# Tuning a minibinder against a Crp/Fnr family regulator

The target is a Crp/Fnr family transcriptional regulator from Candidatus Binatus sp.

Target sequence: MKSFQGSEGRMRLTNALISQPLIRDKDLAAAVEPYLKLDEIFSGTNLIKQGASDTDLFLILSGGFSVAINGNVVALKKAGEHVGEMAVVDPFAPRSASVTATSDSVVARITEHDFSALADRYPRLWRRIALELASRLRDGNSAVREKPGQAACG

Starting binder: MPRFPLLPDEAYRSLVRLAEDFERQLEQRGIPPDSPEEYRLVKRFLEQFRDRLREFGIDDWPF

In silico complex, binder last:
Amino acid sequence: MKSFQGSEGRMRLTNALISQPLIRDKDLAAAVEPYLKLDEIFSGTNLIKQGASDTDLFLILSGGFSVAINGNVVALKKAGEHVGEMAVVDPFAPRSASVTATSDSVVARITEHDFSALADRYPRLWRRIALELASRLRDGNSAVREKPGQAACG
Amino acid sequence: MPRFPLLPDEAYRSLVRLAEDFERQLEQRGIPPDSPEEYRLVKRFLEQFRDRLREFGIDDWPF
Repeated sequence: MKSFQGSEGRMRLTNALISQPLIRDKDLAAAVEPYLKLDEIFSGTNLIKQGASDTDLFLILSGGFSVAINGNVVALKKAGEHVGEMAVVDPFAPRSASVTATSDSVVARITEHDFSALADRYPRLWRRIALELASRLRDGNSAVREKPGQAACG
Repeated sequence: MPRFPLLPDEAYRSLVRLAEDFERQLEQRGIPPDSPEEYRLVKRFLEQFRDRLREFGIDDWPF
């Protein structure tokens, strides 16, 4: 946490936000930053519990998380990625997965309400959420296809 | 890596069709970033995606 405090910490936060594919540019980083609350999440801590009714979205600034459905880990997430975004698609649905820190981590928390208001002003946020969902649909159901790079050395 | 719950074929095809139509429209139309047209298109897709998940009873969506 202290690595994100003070004037140097603010610059580090801005750089971390720009490195997020969801945010990418300085204008969005500046627009999002006032709505973020930073939290330290220690290894083993559940950030999101499957079936819960909370709706915050989390940007991972450092560390990593596992994503599990019905006790089965289905994905790993790291700094630069986000979790909990299904709540902005359907805030009335329960959490679809559990998210647990695999190392000491720092996240930026934003409410669904604030994110949706920002995304209504900056539609490319909605576009990026939508494209990610579309990509996950295709990749998740195609996960058993042959590994990429089979001909990499050929 | 554990296998994801398999979507029923009908649900999978319906969701993939929605995603493909959305992606095609974005690519072919050259929609400007942050435009009202982009907002409408994207929000319509997200609403259709949500509605399809509800219609098929999908509540453990894989990431």

All structures and binding outcomes here are computational estimates, and none has been measured.

## The binder's helices and nearby loops

Round 1 puts serine in place of Pro2, which rests on target Val73, and asparagine in place of Glu38, which forms a salt bridge with target Arg127. After these replacements, predicted affinity is about the same, so the starting design remains the parent, the best design so far and the base for the next round. Asn38 hydrogen-bonds to target Arg127 and the backbone of Pro123, which may offset the lost charge pair.

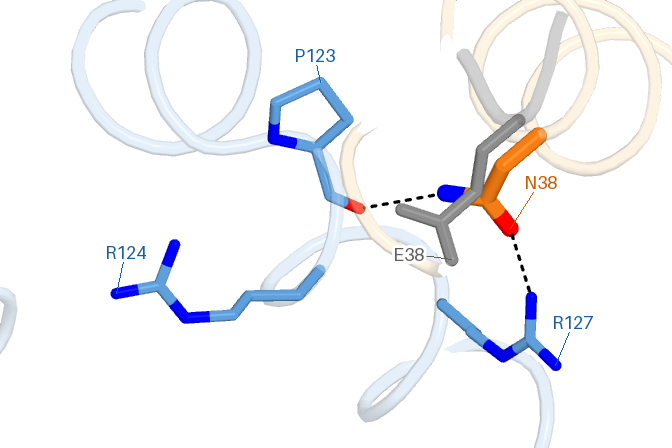
Asparagine in place of Glu38 near target Pro123, Arg124 and Arg127, with the old side chain gray, the new one orange and target residues blue. Throughout, dashed lines are the polar contacts of just the one model drawn; the discussion ignores those that don't recur across predictions.

Round 2 puts valine in place of Asp34 and arginine in place of Glu38, the acids that pair with target Arg124 and Arg127. Predicted binding drops sharply, and the parent stays. No reliable pose emerges, but removing both acids and bringing a positive charge toward two arginines probably spoils the charge match.

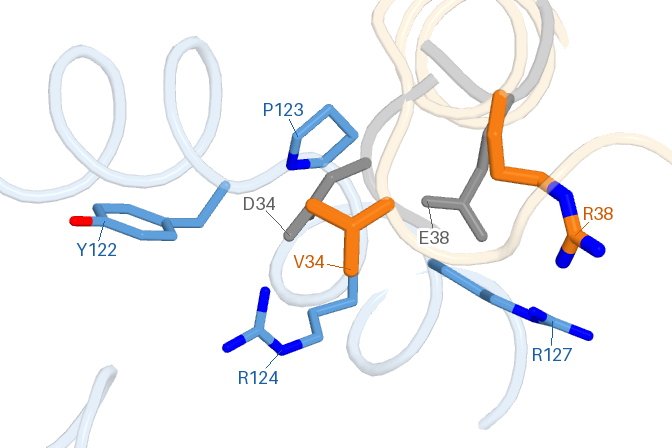
Valine in place of Asp34 and arginine in place of Glu38, laid onto the parent's pose beside target Arg124 and Arg127.

Round 3 tries methionine in place of Glu20, which has no steady contact, and proline in place of Ser35, which grazes target Pro123. The binder is predicted to hold the target far less firmly. Neither new residue makes a steady contact, so the contacts do not explain the loss. Proline might distort the loop before the second helix, or the missing negative charge might matter.

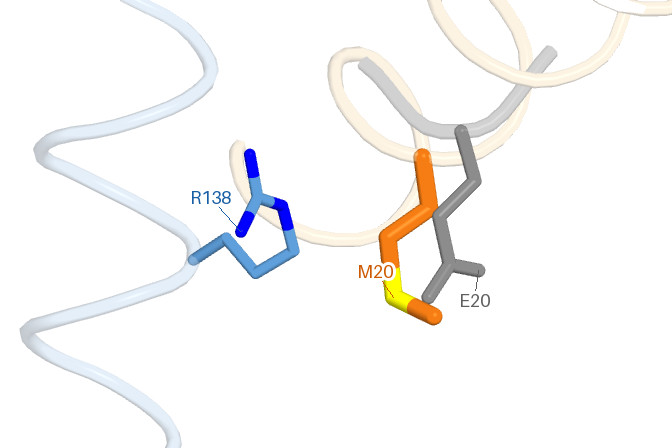
Methionine in place of Glu20, with target Arg138.

Round 4 puts isoleucine in place of Phe4, which lies on target Val74 and Gly140, and tyrosine in place of Lys43, which lies on target Trp126. The variant shows no clear gain or loss in predicted binding. Ile4 only brushes target Val144 and Tyr43 has no steady partner, though new helix contacts with target Ala134 and Val89 may compensate.

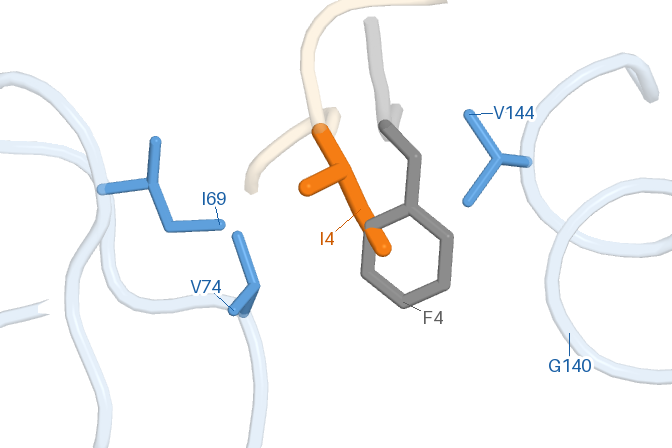
Isoleucine in place of Phe4, with target Val74, Gly140 and Val144.

Round 5 brings phenylalanine in place of Leu7, which touches target Asn141, and leucine in place of Phe45, which covers target Ala130. This binder is predicted to grip the target worse. Phe7 hardly reaches target Leu137, and Leu45 only skims target Ala130. Covering a residue as small as alanine may take a large side chain, although either replacement could be responsible.

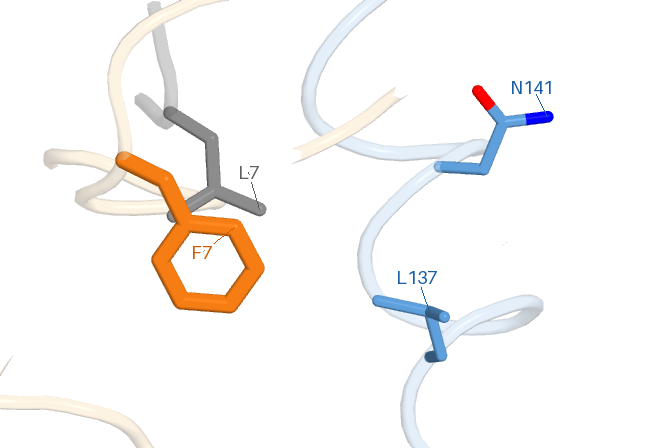
Phenylalanine in place of Leu7, with target Leu137 and Asn141.

Round 6 puts tryptophan in place of Leu26, which leans on target Arg127, and glutamine in place of Asp59, which grazes target Ser96. Afterward, computed affinity is about the same. Trp26 still meets target Arg127, and Gln59 just brushes target Pro94, so the added bulk seems to find little extra to hold.

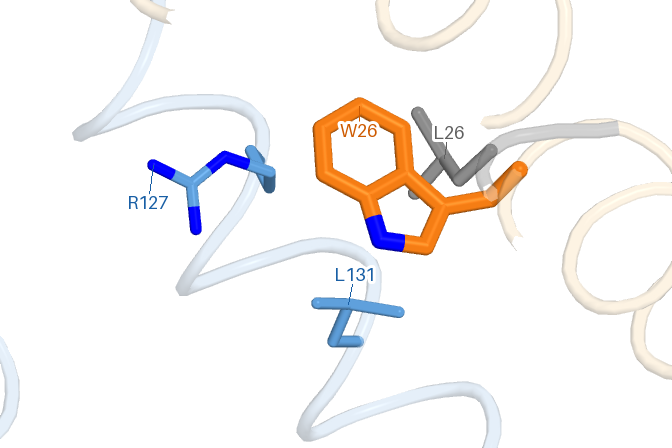
Tryptophan in place of Leu26, with target Arg127 and Leu131.

## The binder's C-terminal tail and connecting loop

Round 7 puts tyrosine in place of both Asp34, the partner of target Arg124, and Phe63, which rests on target Met86 and Arg136. Modelled binding stays roughly put. Tyr34 lies against target Arg124 and Arg127, and the backbone of Tyr63 hydrogen-bonds to target Arg136. Aromatic rings pair well with arginine, which may make up for the salt bridge.

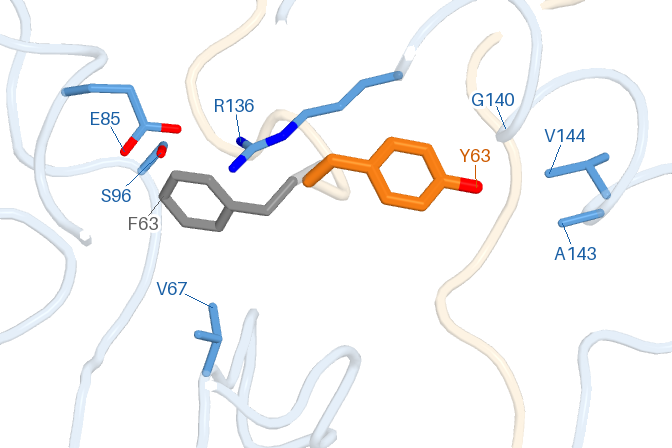
Tyrosine in place of Phe63, with target Glu85, Arg136 and Gly140.

Round 8 again has tyrosine in place of Phe63, now with valine in place of Pro62, a neighbor of target Ile69. The binder is expected to hold the target about as firmly. Val62 keeps that neighbor, adds target Ser96 and Ala97, and makes a backbone hydrogen bond to target Arg136. Tyr63 retains little contact, so the changes may cancel.

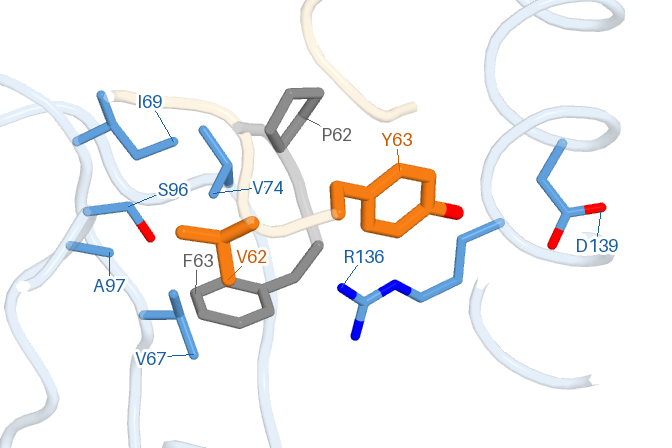
Valine in place of Pro62 and tyrosine in place of Phe63, with target Ile69, Ser96, Ala97 and Arg136.

Round 9 tries tyrosine in place of Asp60, which touches target Ile69, and leucine in place of Trp61, which spans target Met86 and Leu137. The variant comes out about even in predicted binding. Tyr60 stays on target Ile69 and Leu61 on target Met86, while the binder's Phe63 picks up target Leu137, perhaps covering for the missing ring.

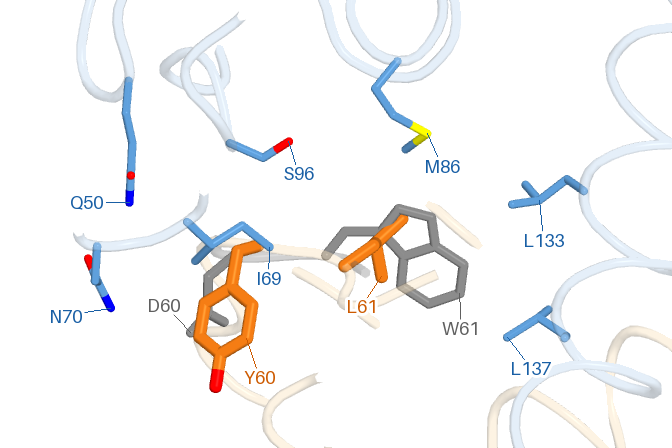
Tyrosine in place of Asp60 and leucine in place of Trp61, with target Ile69, Met86 and Leu137.

Round 10 puts asparagine in place of Gly30, a loop residue without steady contact, and aspartate in place of Pro62, beside target Ile69. This binder is predicted to grip the target better and becomes the parent, carrying both replacements forward. Asn30 has no steady partner, but Asp62 settles against target Ser96 and Ala97 and hydrogen-bonds to the serine. The binder's Asp60 also gains a hydrogen bond to target Asn70. These polar contacts plausibly outweigh repulsion between Asp62 and nearby target Glu85, though Asn30 may contribute too.

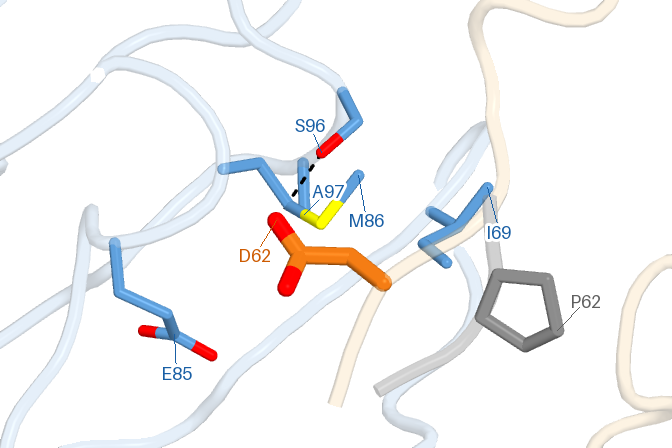
Aspartate in place of Pro62, with target Ile69, Glu85, Ser96 and Ala97.

## The helical face and both ends of the binder

Round 11 puts methionine in place of Phe4, now on target Val74 and Val144, and aspartate in place of Glu20, which lacks a steady partner. After these replacements, predicted affinity is higher, and both pass into the new parent. Met4 makes no steady contact, whereas Asp20 forms a salt bridge with target Arg138, and the binder's Glu23 meets target Leu131. The shorter acid may position its charge better, although it is not tested alone.

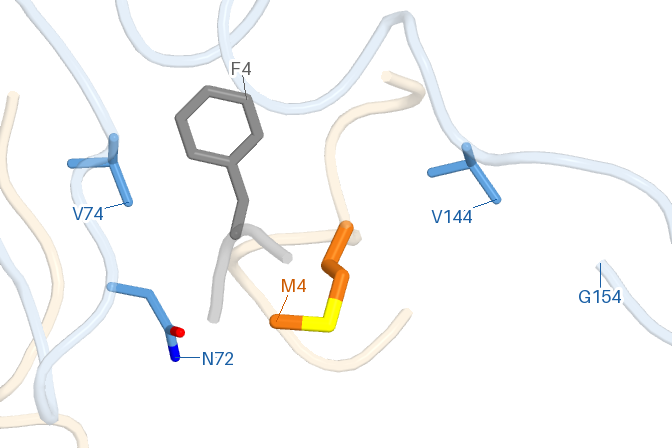
Methionine in place of Phe4, with target Val74 and Val144.

Round 12 brings serine in place of Val16, which touches target Leu137, and arginine in place of Lys43, on target Trp126. Predicted binding hardly moves, and the parent stays. Arg43 keeps the contact, probably because it too can lay a long chain along the ring. Ser16 nearly loses its partner, while the binder's Pro2 and Pro5 reach target Val74, possibly compensating.

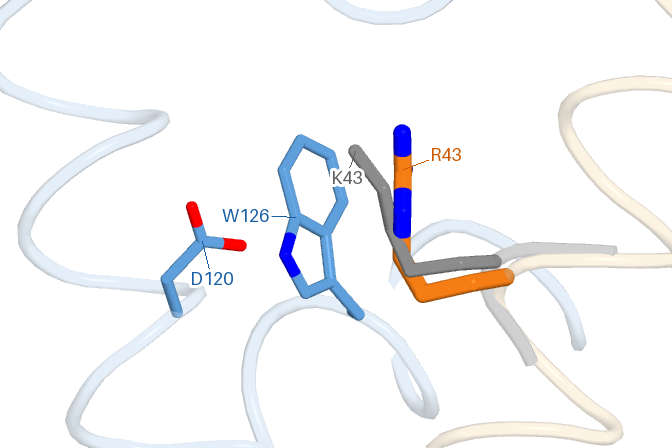
Arginine in place of Lys43, with target Asp120 and Trp126.

Round 13 puts glutamine in place of Tyr39 and glutamate in place of Asp60. The tyrosine hydrogen-bonds to target Asp120 and nestles against Pro123 and Trp126, while the aspartate meets target Ile69 and Asn70. The binder is predicted to hold the target much less firmly. Glu60 preserves both contacts, but Gln39 keeps only target Pro123. Losing the ring and its hydroxyl is the likelier cause, and a new salt bridge from the binder's Lys43 to target Asp120 does not rescue the design.

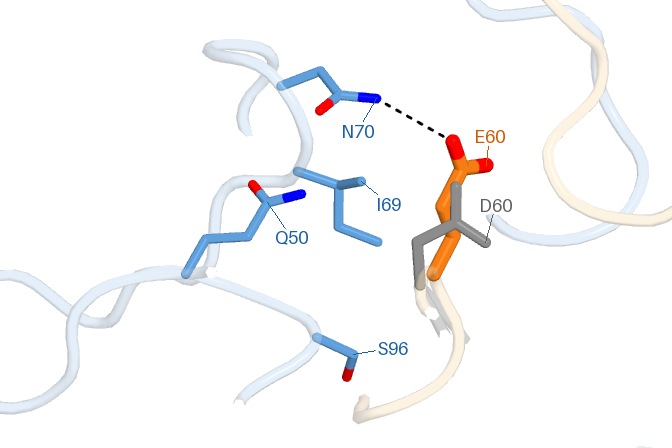
Glutamate in place of Asp60, with target Ile69 and Asn70.

Round 14 tries tryptophan in place of Leu6, which has no steady contact, and glycine in place of Phe63. In this parent, Phe63 rests on target Arg136 and Gly140, and its backbone hydrogen-bonds to target Lys77 and Arg136. The variant is dropped, with weaker predicted binding. Trp6 finds no partner, Gly63 only grazes target Arg136, and the binder's Asp62 loses target Ser96. A flexible glycine probably loosens the tail.

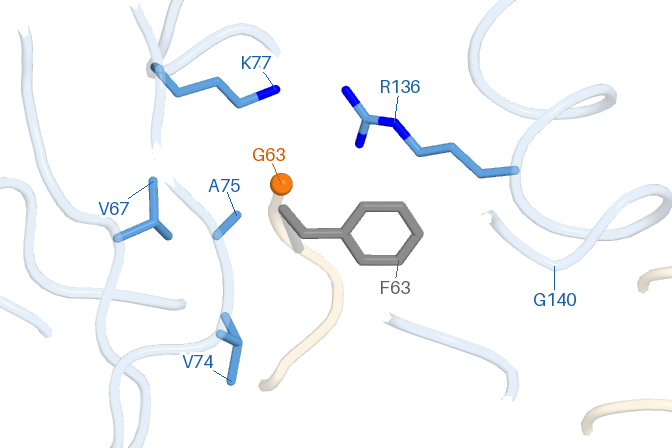
Glycine in place of Phe63, with target Lys77, Arg136 and Gly140.

Round 15 puts phenylalanine in place of Pro5, which lacks steady contact, and asparagine in place of Asp59, which skims target Pro94, Arg95 and Ser96. This binder's modelled grip is about the same. Phe5 brushes target Ser142 through Val144 and Asn59 settles on target Pro94, contacts that seem too peripheral to matter.

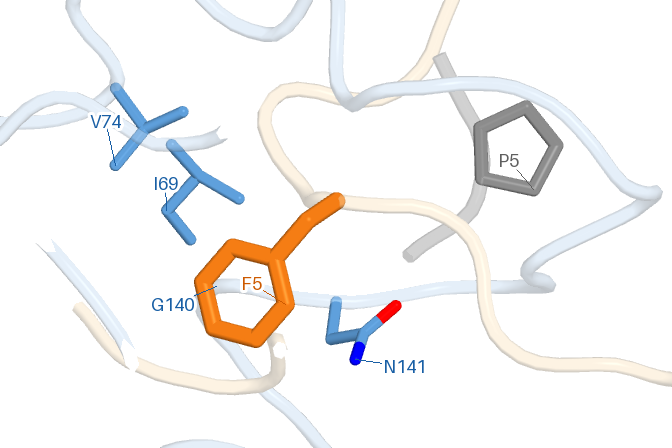
Phenylalanine in place of Pro5, with the parent laid onto the new pose near target Val74, Gly140 and Asn141.

Round 16 puts glutamate in place of the unengaged Leu6 and asparagine in place of Lys43, on target Trp126. Afterward, predicted affinity is far lower. There is no dependable pose from which to read a cause. Asparagine may be too short to cover the tryptophan, but tyrosine loses that contact without clear cost in round 4, so the new charge at binder position 6 may also matter.

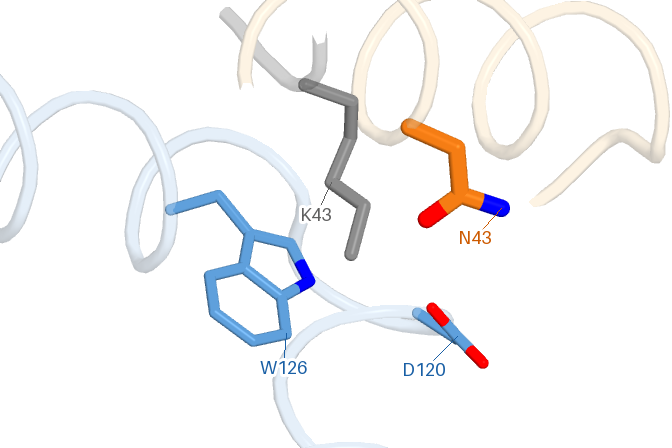
Asparagine in place of Lys43, with target Asp120 and Trp126.

Round 17 brings tyrosine in place of the unengaged Pro5 and arginine in place of Tyr39, the partner of target Asp120, Pro123 and Trp126. Computed binding falls steeply. Tyr5 gains target Val144, but Arg39 keeps only target Pro123 and forms no salt bridge with the aspartate. Together with round 13, this suggests that the site needs tyrosine's shape and hydroxyl more than an opposite charge.

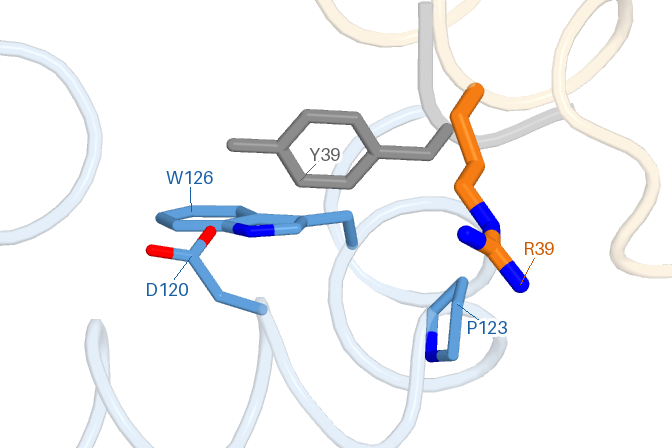
Arginine in place of Tyr39, with target Asp120, Pro123 and Trp126.

Round 18 puts methionine in place of both Leu6, still unengaged, and Phe49, which presses on target Leu133. The binder is expected to hold the target less firmly. Met6 has no steady partner and Met49 keeps the same one, so the contacts give no explanation. A flexible chain may fill the space less well than a ring, but every variant that replaces Leu6 also fares worse.

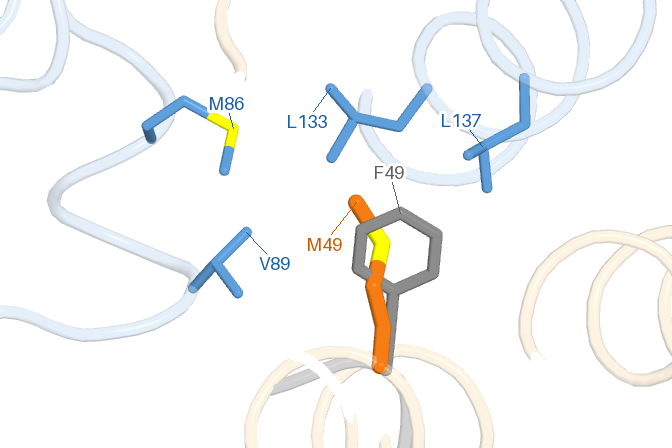
Methionine in place of Phe49, with target Met86, Val89, Leu133 and Leu137.

## The whole interface

The best design is the parent from round 11, which carries Met4, Asp20, Asn30 and Asp62 and is predicted to bind better than the start.

Final binder: MPRMPLLPDEAYRSLVRLADDFERQLEQRNIPPDSPEEYRLVKRFLEQFRDRLREFGIDDWDF

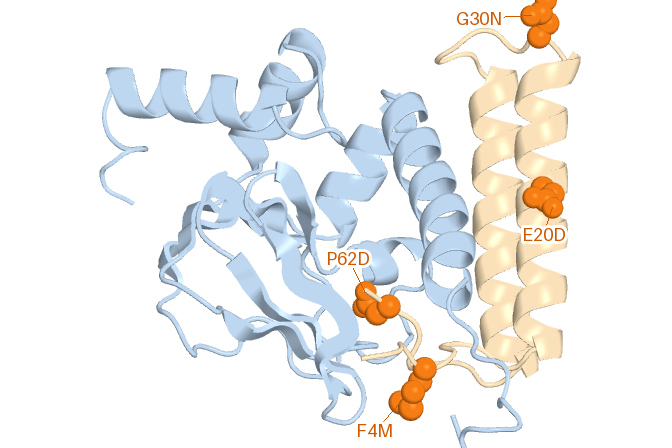
The final complex, with the target pale blue, the binder pale orange and side chains that differ from the start as orange spheres.

The predictions favor a hydrophobic helical face against the target's Trp126, Ala130, Leu133 and Leu137. On the binder, Tyr39 has the strongest support, while the case for phenylalanine at 45 and 49 rests on one paired change each. Around this core, they favor acids facing target arginines: binder Asp20 with Arg138, Asp34 with Arg124 and Glu38 with Arg127. In the binder's tail, they favor a hydrogen-bonding aspartate at 62 and an aromatic ring at 63.

Binder positions 2, 4, 5 and 59 appear tolerant. The predictions argue against removing the ring at 39, leaving glycine at 63, or combining valine at 34 with arginine at 38. They also suggest caution with methionine at 20, proline at 35, asparagine at 43 and replacements of Leu6 or Leu7, although none of these is tested alone.